# Substitutions in a nanobody directed at a DUF6881 protein

The target was a bacterial DUF6881 domain-containing protein.

Target sequence: MEYEYLKVEWKHDIEDEPVLLYSELDSHRMELRKVEVYKNGRSDVAEKQRTTGKTKLSIEPLPSLEDIAADSQFIPAEITQREFEAAWNKNGEHE

Starting nanobody, numbered sequentially along the chain: QVQLVESGGGLVQAGGSLRLSCTASGYTFSKLVMAWYRQAPGKERELVAAITNNGDTYYADSVKGRFTISRDNTKNTVSLQMDSLKPEDTAVYYCNARRLAEFLTGRPGFWGQGTQVTVSS

All structures and binding effects described here were predicted by computation, and none was measured experimentally.

## The CDR3 loop and the target's nonpolar surface

Design 1 introduced L104Y into CDR3, where the leucine lay against target I68 and F74 and its backbone hydrogen-bonded to target K34. With L104Y, predicted binding came out weaker than for the starting nanobody, which remained the template, the best design so far. The tyrosine could not be placed reliably and may have been too large for the site.

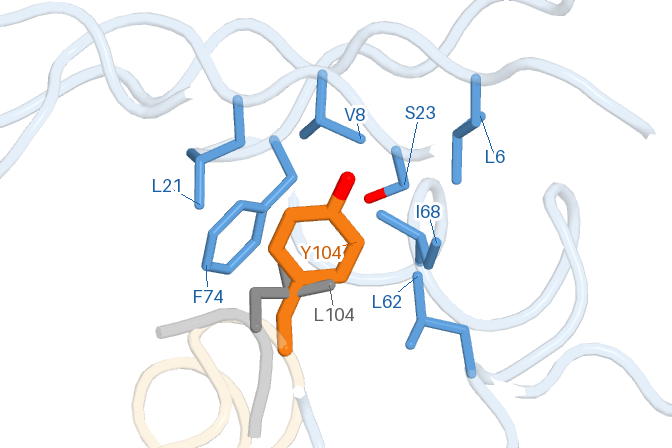
L104Y near target L21, L62, I68 and F74, with the old side chain in gray, the new one in orange and target residues in blue. Only one of the repeated predictions is pictured each time, with dashes for its possible hydrogen bonds; a bond that most other predictions lack is treated as absent in the text.

Design 2 carried F103L, replacing a CDR3 ring that covered target E60, P61, L62 and P63. Following this substitution, the nanobody was predicted to bind more tightly, and it became the template. L103 retained E60 and P63, while binder Y37 gained contact with target I59 and binder L104 with target L62. The smaller side chain may have let its neighbours settle closer.

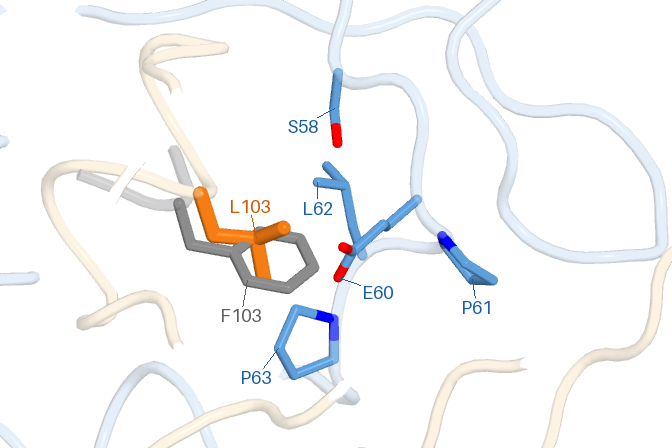
F103L beside target S58, E60, P61, L62 and P63.

Design 3 combined N53D in CDR2 with L104I. N53 only grazed target D67, whereas L104 contacted target K34, L62, I68 and F74. The pair was predicted to hurt binding severely and was dropped. No dependable binding geometry emerged. Repulsion between the aspartate and D67, or a poor fit of the β-branched isoleucine, could have been responsible.

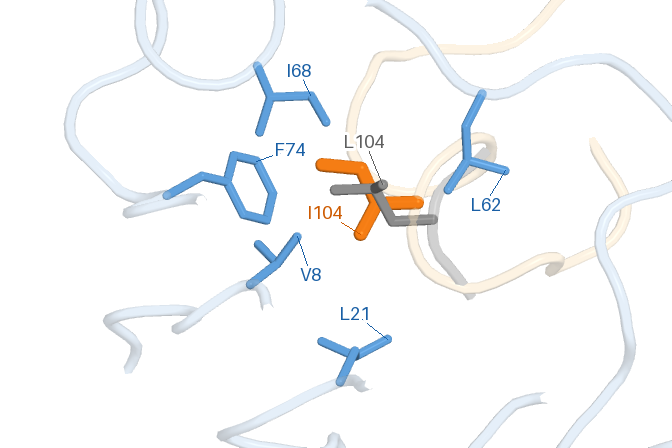
L104I among target V8, L21, L62, I68 and F74.

Design 4 made the substitution A101F in CDR3, where alanine rested on target W10. With A101F, computed binding came out stronger than for the template, and the substitution was carried forward. The phenylalanine kept W10 and also reached target F74, probably covering more nonpolar surface than a methyl group could.

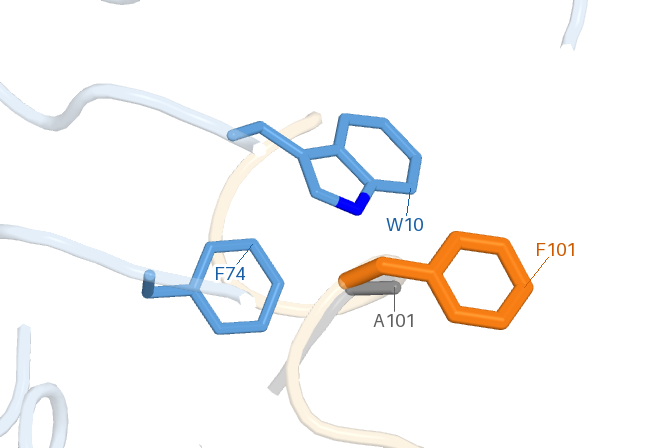
A101F with target W10 and F74.

Design 5 introduced L100E at a CDR3 position that leaned on target I68 and F74. Following L100E, the nanobody was expected to bind less tightly, so leucine was retained. The glutamate kept both contacts and hydrogen-bonded to the I68 backbone, but it lay near target D71, and binder T52 lost its hydrogen bond to target D67. Charge repulsion and the cost of burying a carboxylate likely outweighed the new bond.

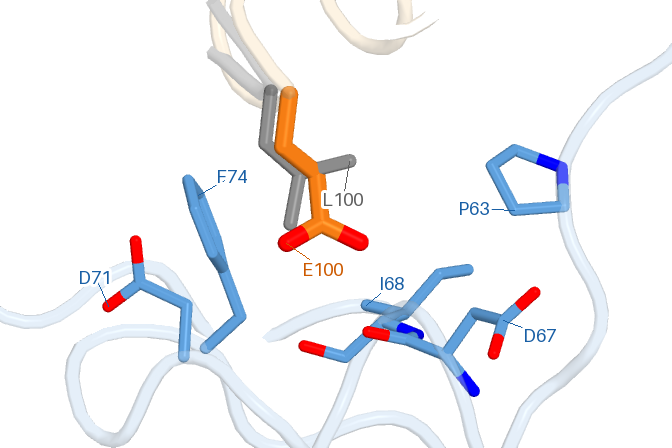
L100E near target D67, I68, D71 and F74.

## CDR2 and the target segment from E60 to D67

Design 6 paired N54H in CDR2 with T105S in CDR3. N54 lay against target D67 and hydrogen-bonded to it, while T105 merely brushed target W10, P18, L21, K34, E36 and K56. This combination greatly impaired predicted binding and was not kept. H54 preserved the D67 interactions and added target A70, S105 stayed in light contact with K34, E36 and K56, and binder F101 gained target E17. These contacts did not explain the loss.

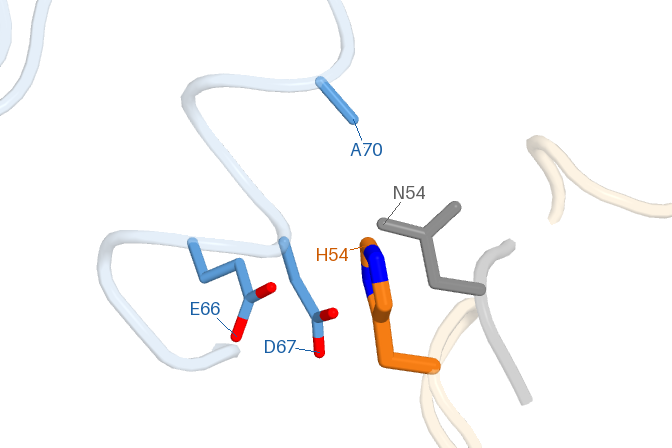
N54H beside target E66, D67 and A70.

Design 7 changed adjacent CDR2 residues through T52Y and N53S. T52 hydrogen-bonded to target D67, and N53 made marginal contact with target D67 and A70. With both substitutions, modelled binding came out stronger, and this design became the template. Y52 lay against target P61 and P63 and hydrogen-bonded to the P61 backbone, while S53 scarcely reached D67. Binder N54 lost its hydrogen bond to D67, but binder D56 no longer sat near that like charge. Aromatic rings pack well on prolines, which may have helped, although this design did not separate the two substitutions.

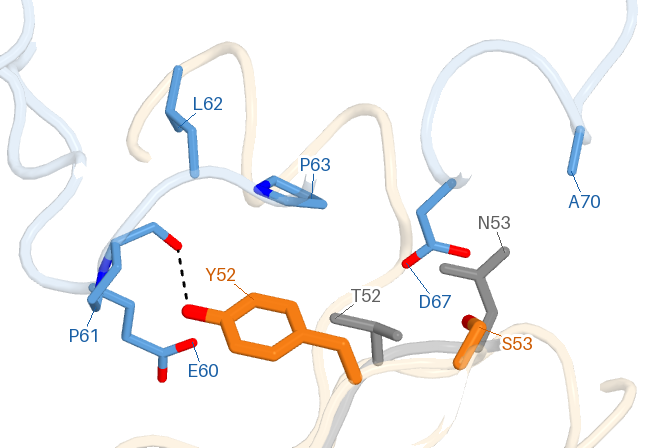
T52Y and N53S with target P61, P63, D67 and A70.

Design 8 applied Y52V, removing the ring that engaged target P61 and P63. Following Y52V, the nanobody was predicted to bind less tightly, and tyrosine stayed. Valine only skimmed target P63 and D67. Binder N54 recovered its hydrogen bond to D67 and binder L103 gained target L62, but binder D56 again approached D67. The loss suggested that the tyrosine's packing and hydrogen bond were worth more than the contacts gained.

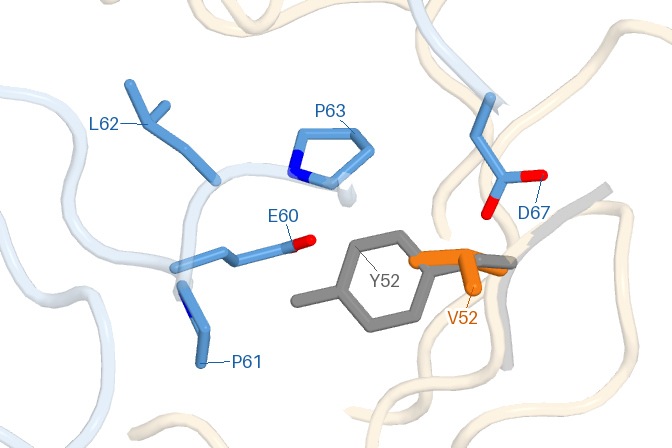
Y52V near target P61, P63 and D67.

## The contacts around target W10 and P61

Design 9 carried F101V at a position that, in the current template, packed only against target W10. This substitution left predicted binding essentially unchanged, and the template kept phenylalanine. Valine still contacted W10, and binder N54 gained a backbone hydrogen bond to target D67. A medium-sized nonpolar side chain appeared sufficient here.

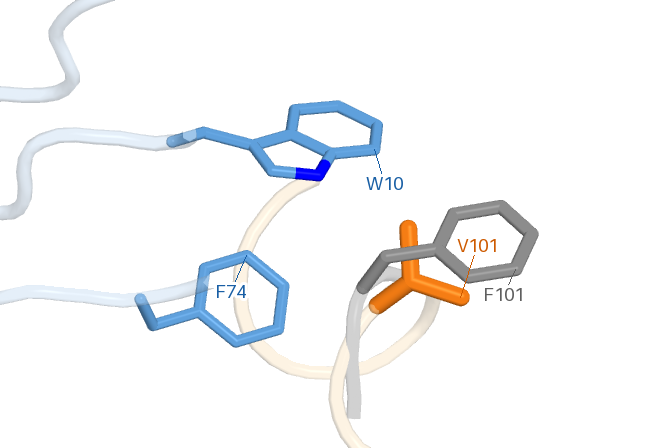
F101V with target W10 and F74.

Design 10 introduced Y52L in place of the tyrosine lying across target P61 and P63. With Y52L, computed binding came out far weaker than for the template, which was retained. Leucine touched P63 but neither packed against P61 nor bonded to its backbone, and binder L103 exchanged target E60 for L62. Hydrophobicity alone seemed unable to replace the tyrosine.

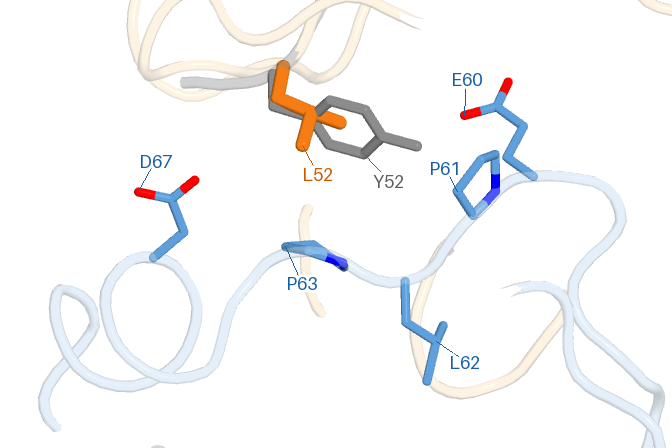
Y52L beside target E60, P61, L62 and P63.

Design 11 combined A50H in CDR2 with F101V. A50 lay just within reach of target E60, and F101 rested on target W10. Following these substitutions, the nanobody was expected to bind much less tightly, and neither was kept. H50 pressed against E60, and V101 contacted target W10 and F74. Binder framework residues Y37 and L47 lost their packing on E60, and binder Y52 lost target P63. Because F101V alone had been neutral, crowding by the histidine was the likelier cause.

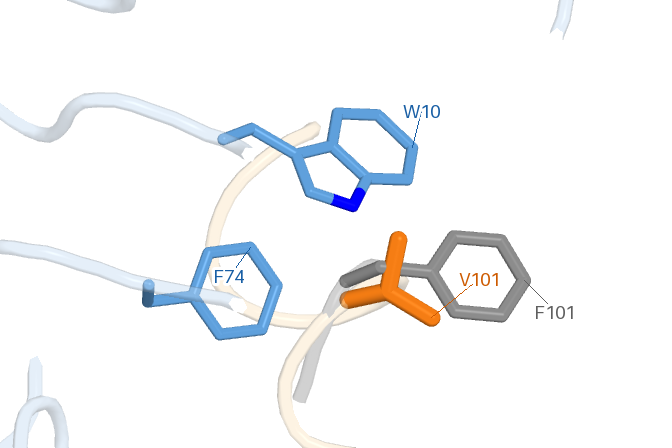
The F101V substitution of design 11, with target W10 and F74.

Design 12 made the substitution Y58N in CDR2, where the tyrosine flanked target P61. It was predicted to hurt binding and was set aside. Asparagine still contacted P61, but a small polar amide probably covered the proline less well than an aromatic ring.

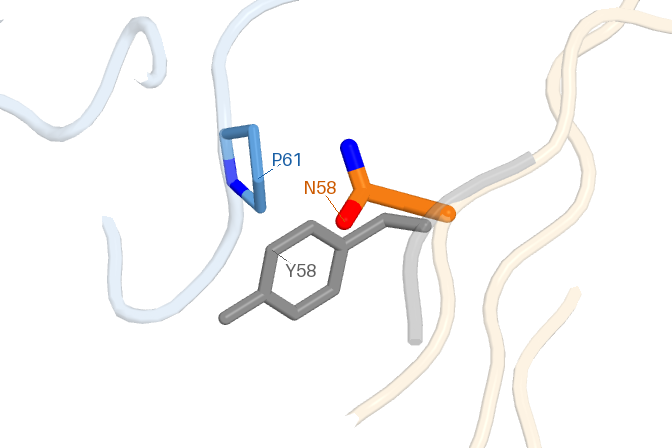
Y58N next to target P61.

## The target's I68 and F74 patch

Design 13 paired F101L with L104A. F101 contacted target W10, while L104 sat against target I68 and F74 with its backbone bonded to target K34. With this pair, predicted binding came out far weaker, and the template stood. The complex could not be modelled with confidence. Since position 101 had tolerated valine, shortening L104 was the more plausible cause, though it was not tested alone.

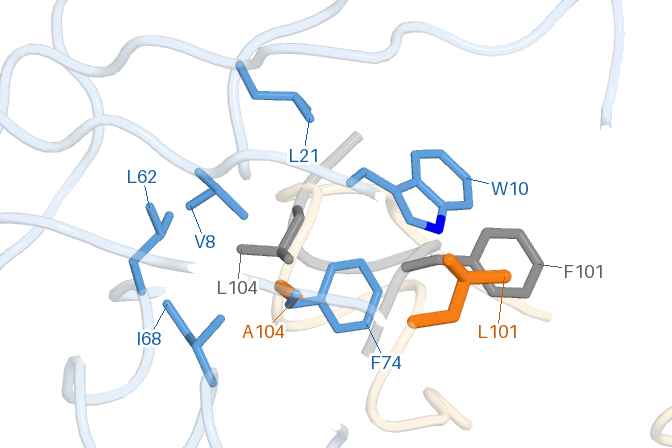
L104A and F101L among target V8, W10, L21, L62, I68 and F74.

Design 14 combined N54H with L100V. N54 lay against target D67, and L100 against target I68 and F74. Following these changes, the nanobody was predicted to bind much less tightly, and both were discarded. H54 hydrogen-bonded to D67 and V100 kept the leucine's partners, so the contacts offered no clear explanation. Both designs containing N54H fared poorly, but neither isolated it.

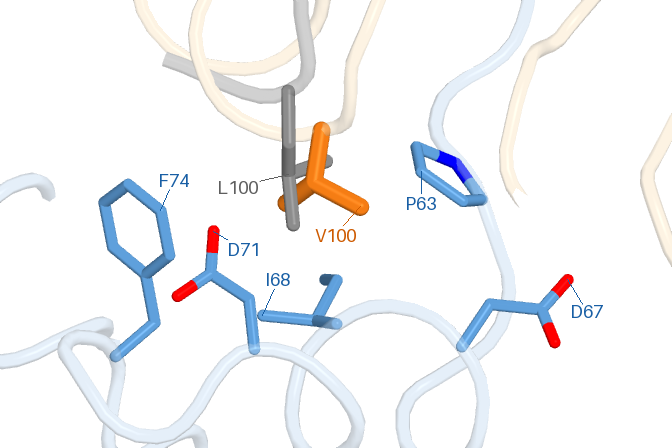
L100V near target P63, I68, D71 and F74.

## The target prolines P61 and P63

Design 15 introduced Y52H at the tyrosine that covered target P61 and P63 and bonded to the P61 backbone. The substitution sharply reduced modelled binding and was not adopted. Histidine kept only the P63 contact. Although aromatic and capable of hydrogen bonding, it was probably too short to reach the P61 carbonyl.

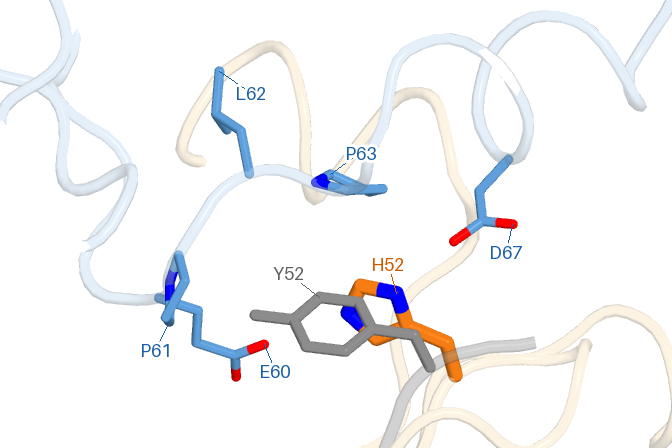
Y52H with target P61, L62, P63 and D67.

Design 16 carried Y52I and L103H. Y52 engaged target P61 and P63, and L103 lay on target E60 and P63. With these substitutions, computed binding came out far weaker than for the template, which stayed in place. I52 contacted E60, while H103 touched P63 and hydrogen-bonded to the P61 backbone. Packing was lost between binder Y37 and E60, and between binder N54 and target D67. Supplying the P61 bond from another position apparently did not offset these changes.

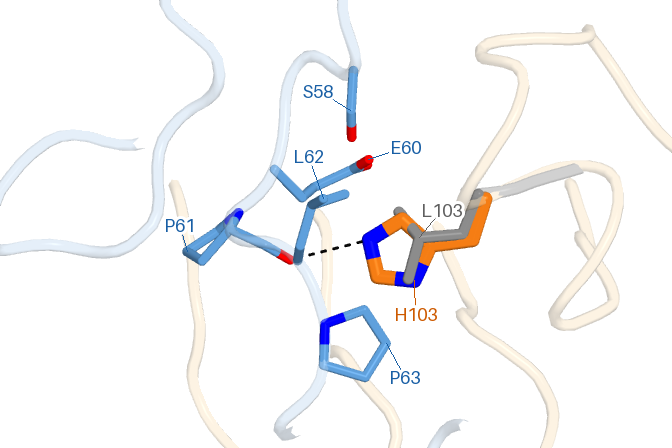
L103H beside target S58, E60, P61, L62 and P63.

Design 17 applied Y52I alone, again replacing the ring on target P61 and P63. Following Y52I, the nanobody was expected to bind far less tightly, so tyrosine was retained. Isoleucine kept only P63, and binder Y37 lost its packing on target E60, although binder N54 regained a hydrogen bond to target D67. This substitution was thus enough for a large predicted loss, probably because it gave up the interactions with P61.

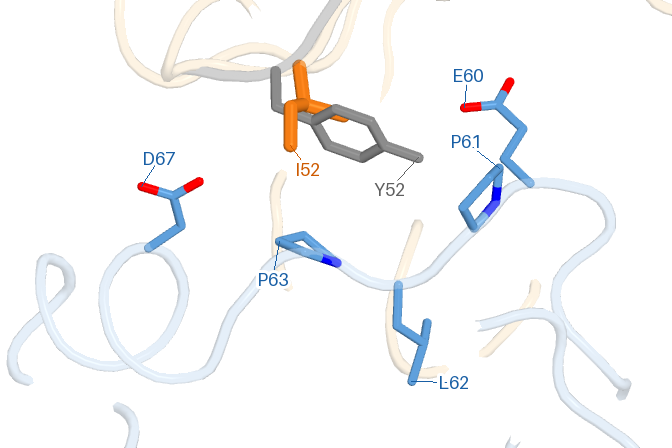
Y52I near target E60, P61, P63 and D67.

Design 18 introduced Y58Q at the other binder tyrosine touching target P61. It was predicted to hurt binding and was not kept. Glutamine maintained the P61 contact, binder S53 gained a hydrogen bond to target D67, and binder R98 gained contact with target I59. As with asparagine, an amide seemed a poorer partner for the proline than a ring.

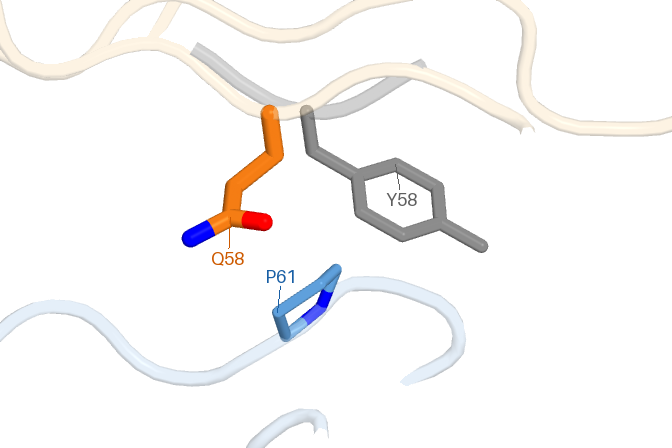
Y58Q next to target P61.

## The whole interface

The best design overall was design 7, carrying T52Y, N53S, A101F and F103L. It was predicted to bind far better than the starting nanobody, and its interface was modelled with confidence.

Final sequence: QVQLVESGGGLVQAGGSLRLSCTASGYTFSKLVMAWYRQAPGKERELVAAIYSNGDTYYADSVKGRFTISRDNTKNTVSLQMDSLKPEDTAVYYCNARRLFELLTGRPGFWGQGTQVTVSS

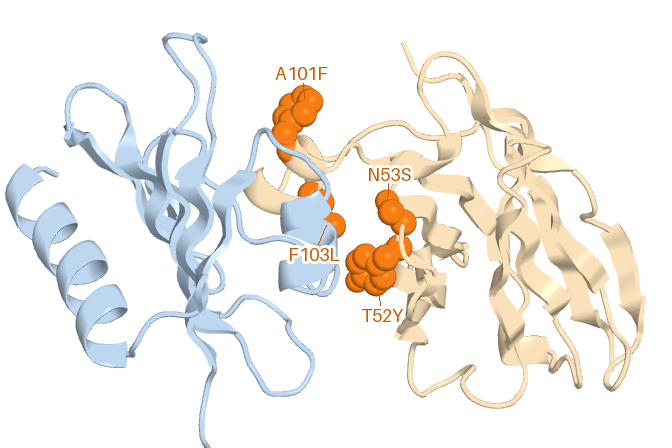
The final complex, with the target in pale blue, the binder in pale orange and the side chains that differ from the start as orange spheres.

The predictions favored a binder with a nonpolar CDR3. Leucines at binder positions 100 and 104 suited target I68 and F74, and leucine outperformed phenylalanine at 103. Against target W10, position 101 did better with phenylalanine than with alanine, and valine served about as well as phenylalanine. In CDR2, tyrosines at 52 and 58 were preferred against target P61. Of the residues tried at 52, only tyrosine both covered P61 and P63 and bonded to the P61 backbone.

Around this core, target E60 formed a salt bridge with binder R98, hydrogen-bonded to binder Y37 and lay against binder L47. Binder R107 paired with target E17, despite lying near target K54. These binder positions were never varied, so their importance was inferred from the models alone.

The predictions disfavored glutamate at binder position 100 near target D71, tyrosine at 104, aliphatic residues or histidine at 52, and amides at 58. Histidine at 50, 54 or 103, aspartate at 53, valine at 100, leucine at 101, isoleucine or alanine at 104, and serine at 105 appeared only in unfavorable pairs, so the case against each was less certain. Overall, the predictions favored well-fitted nonpolar and aromatic packing over hydrogen bonds gained at its expense.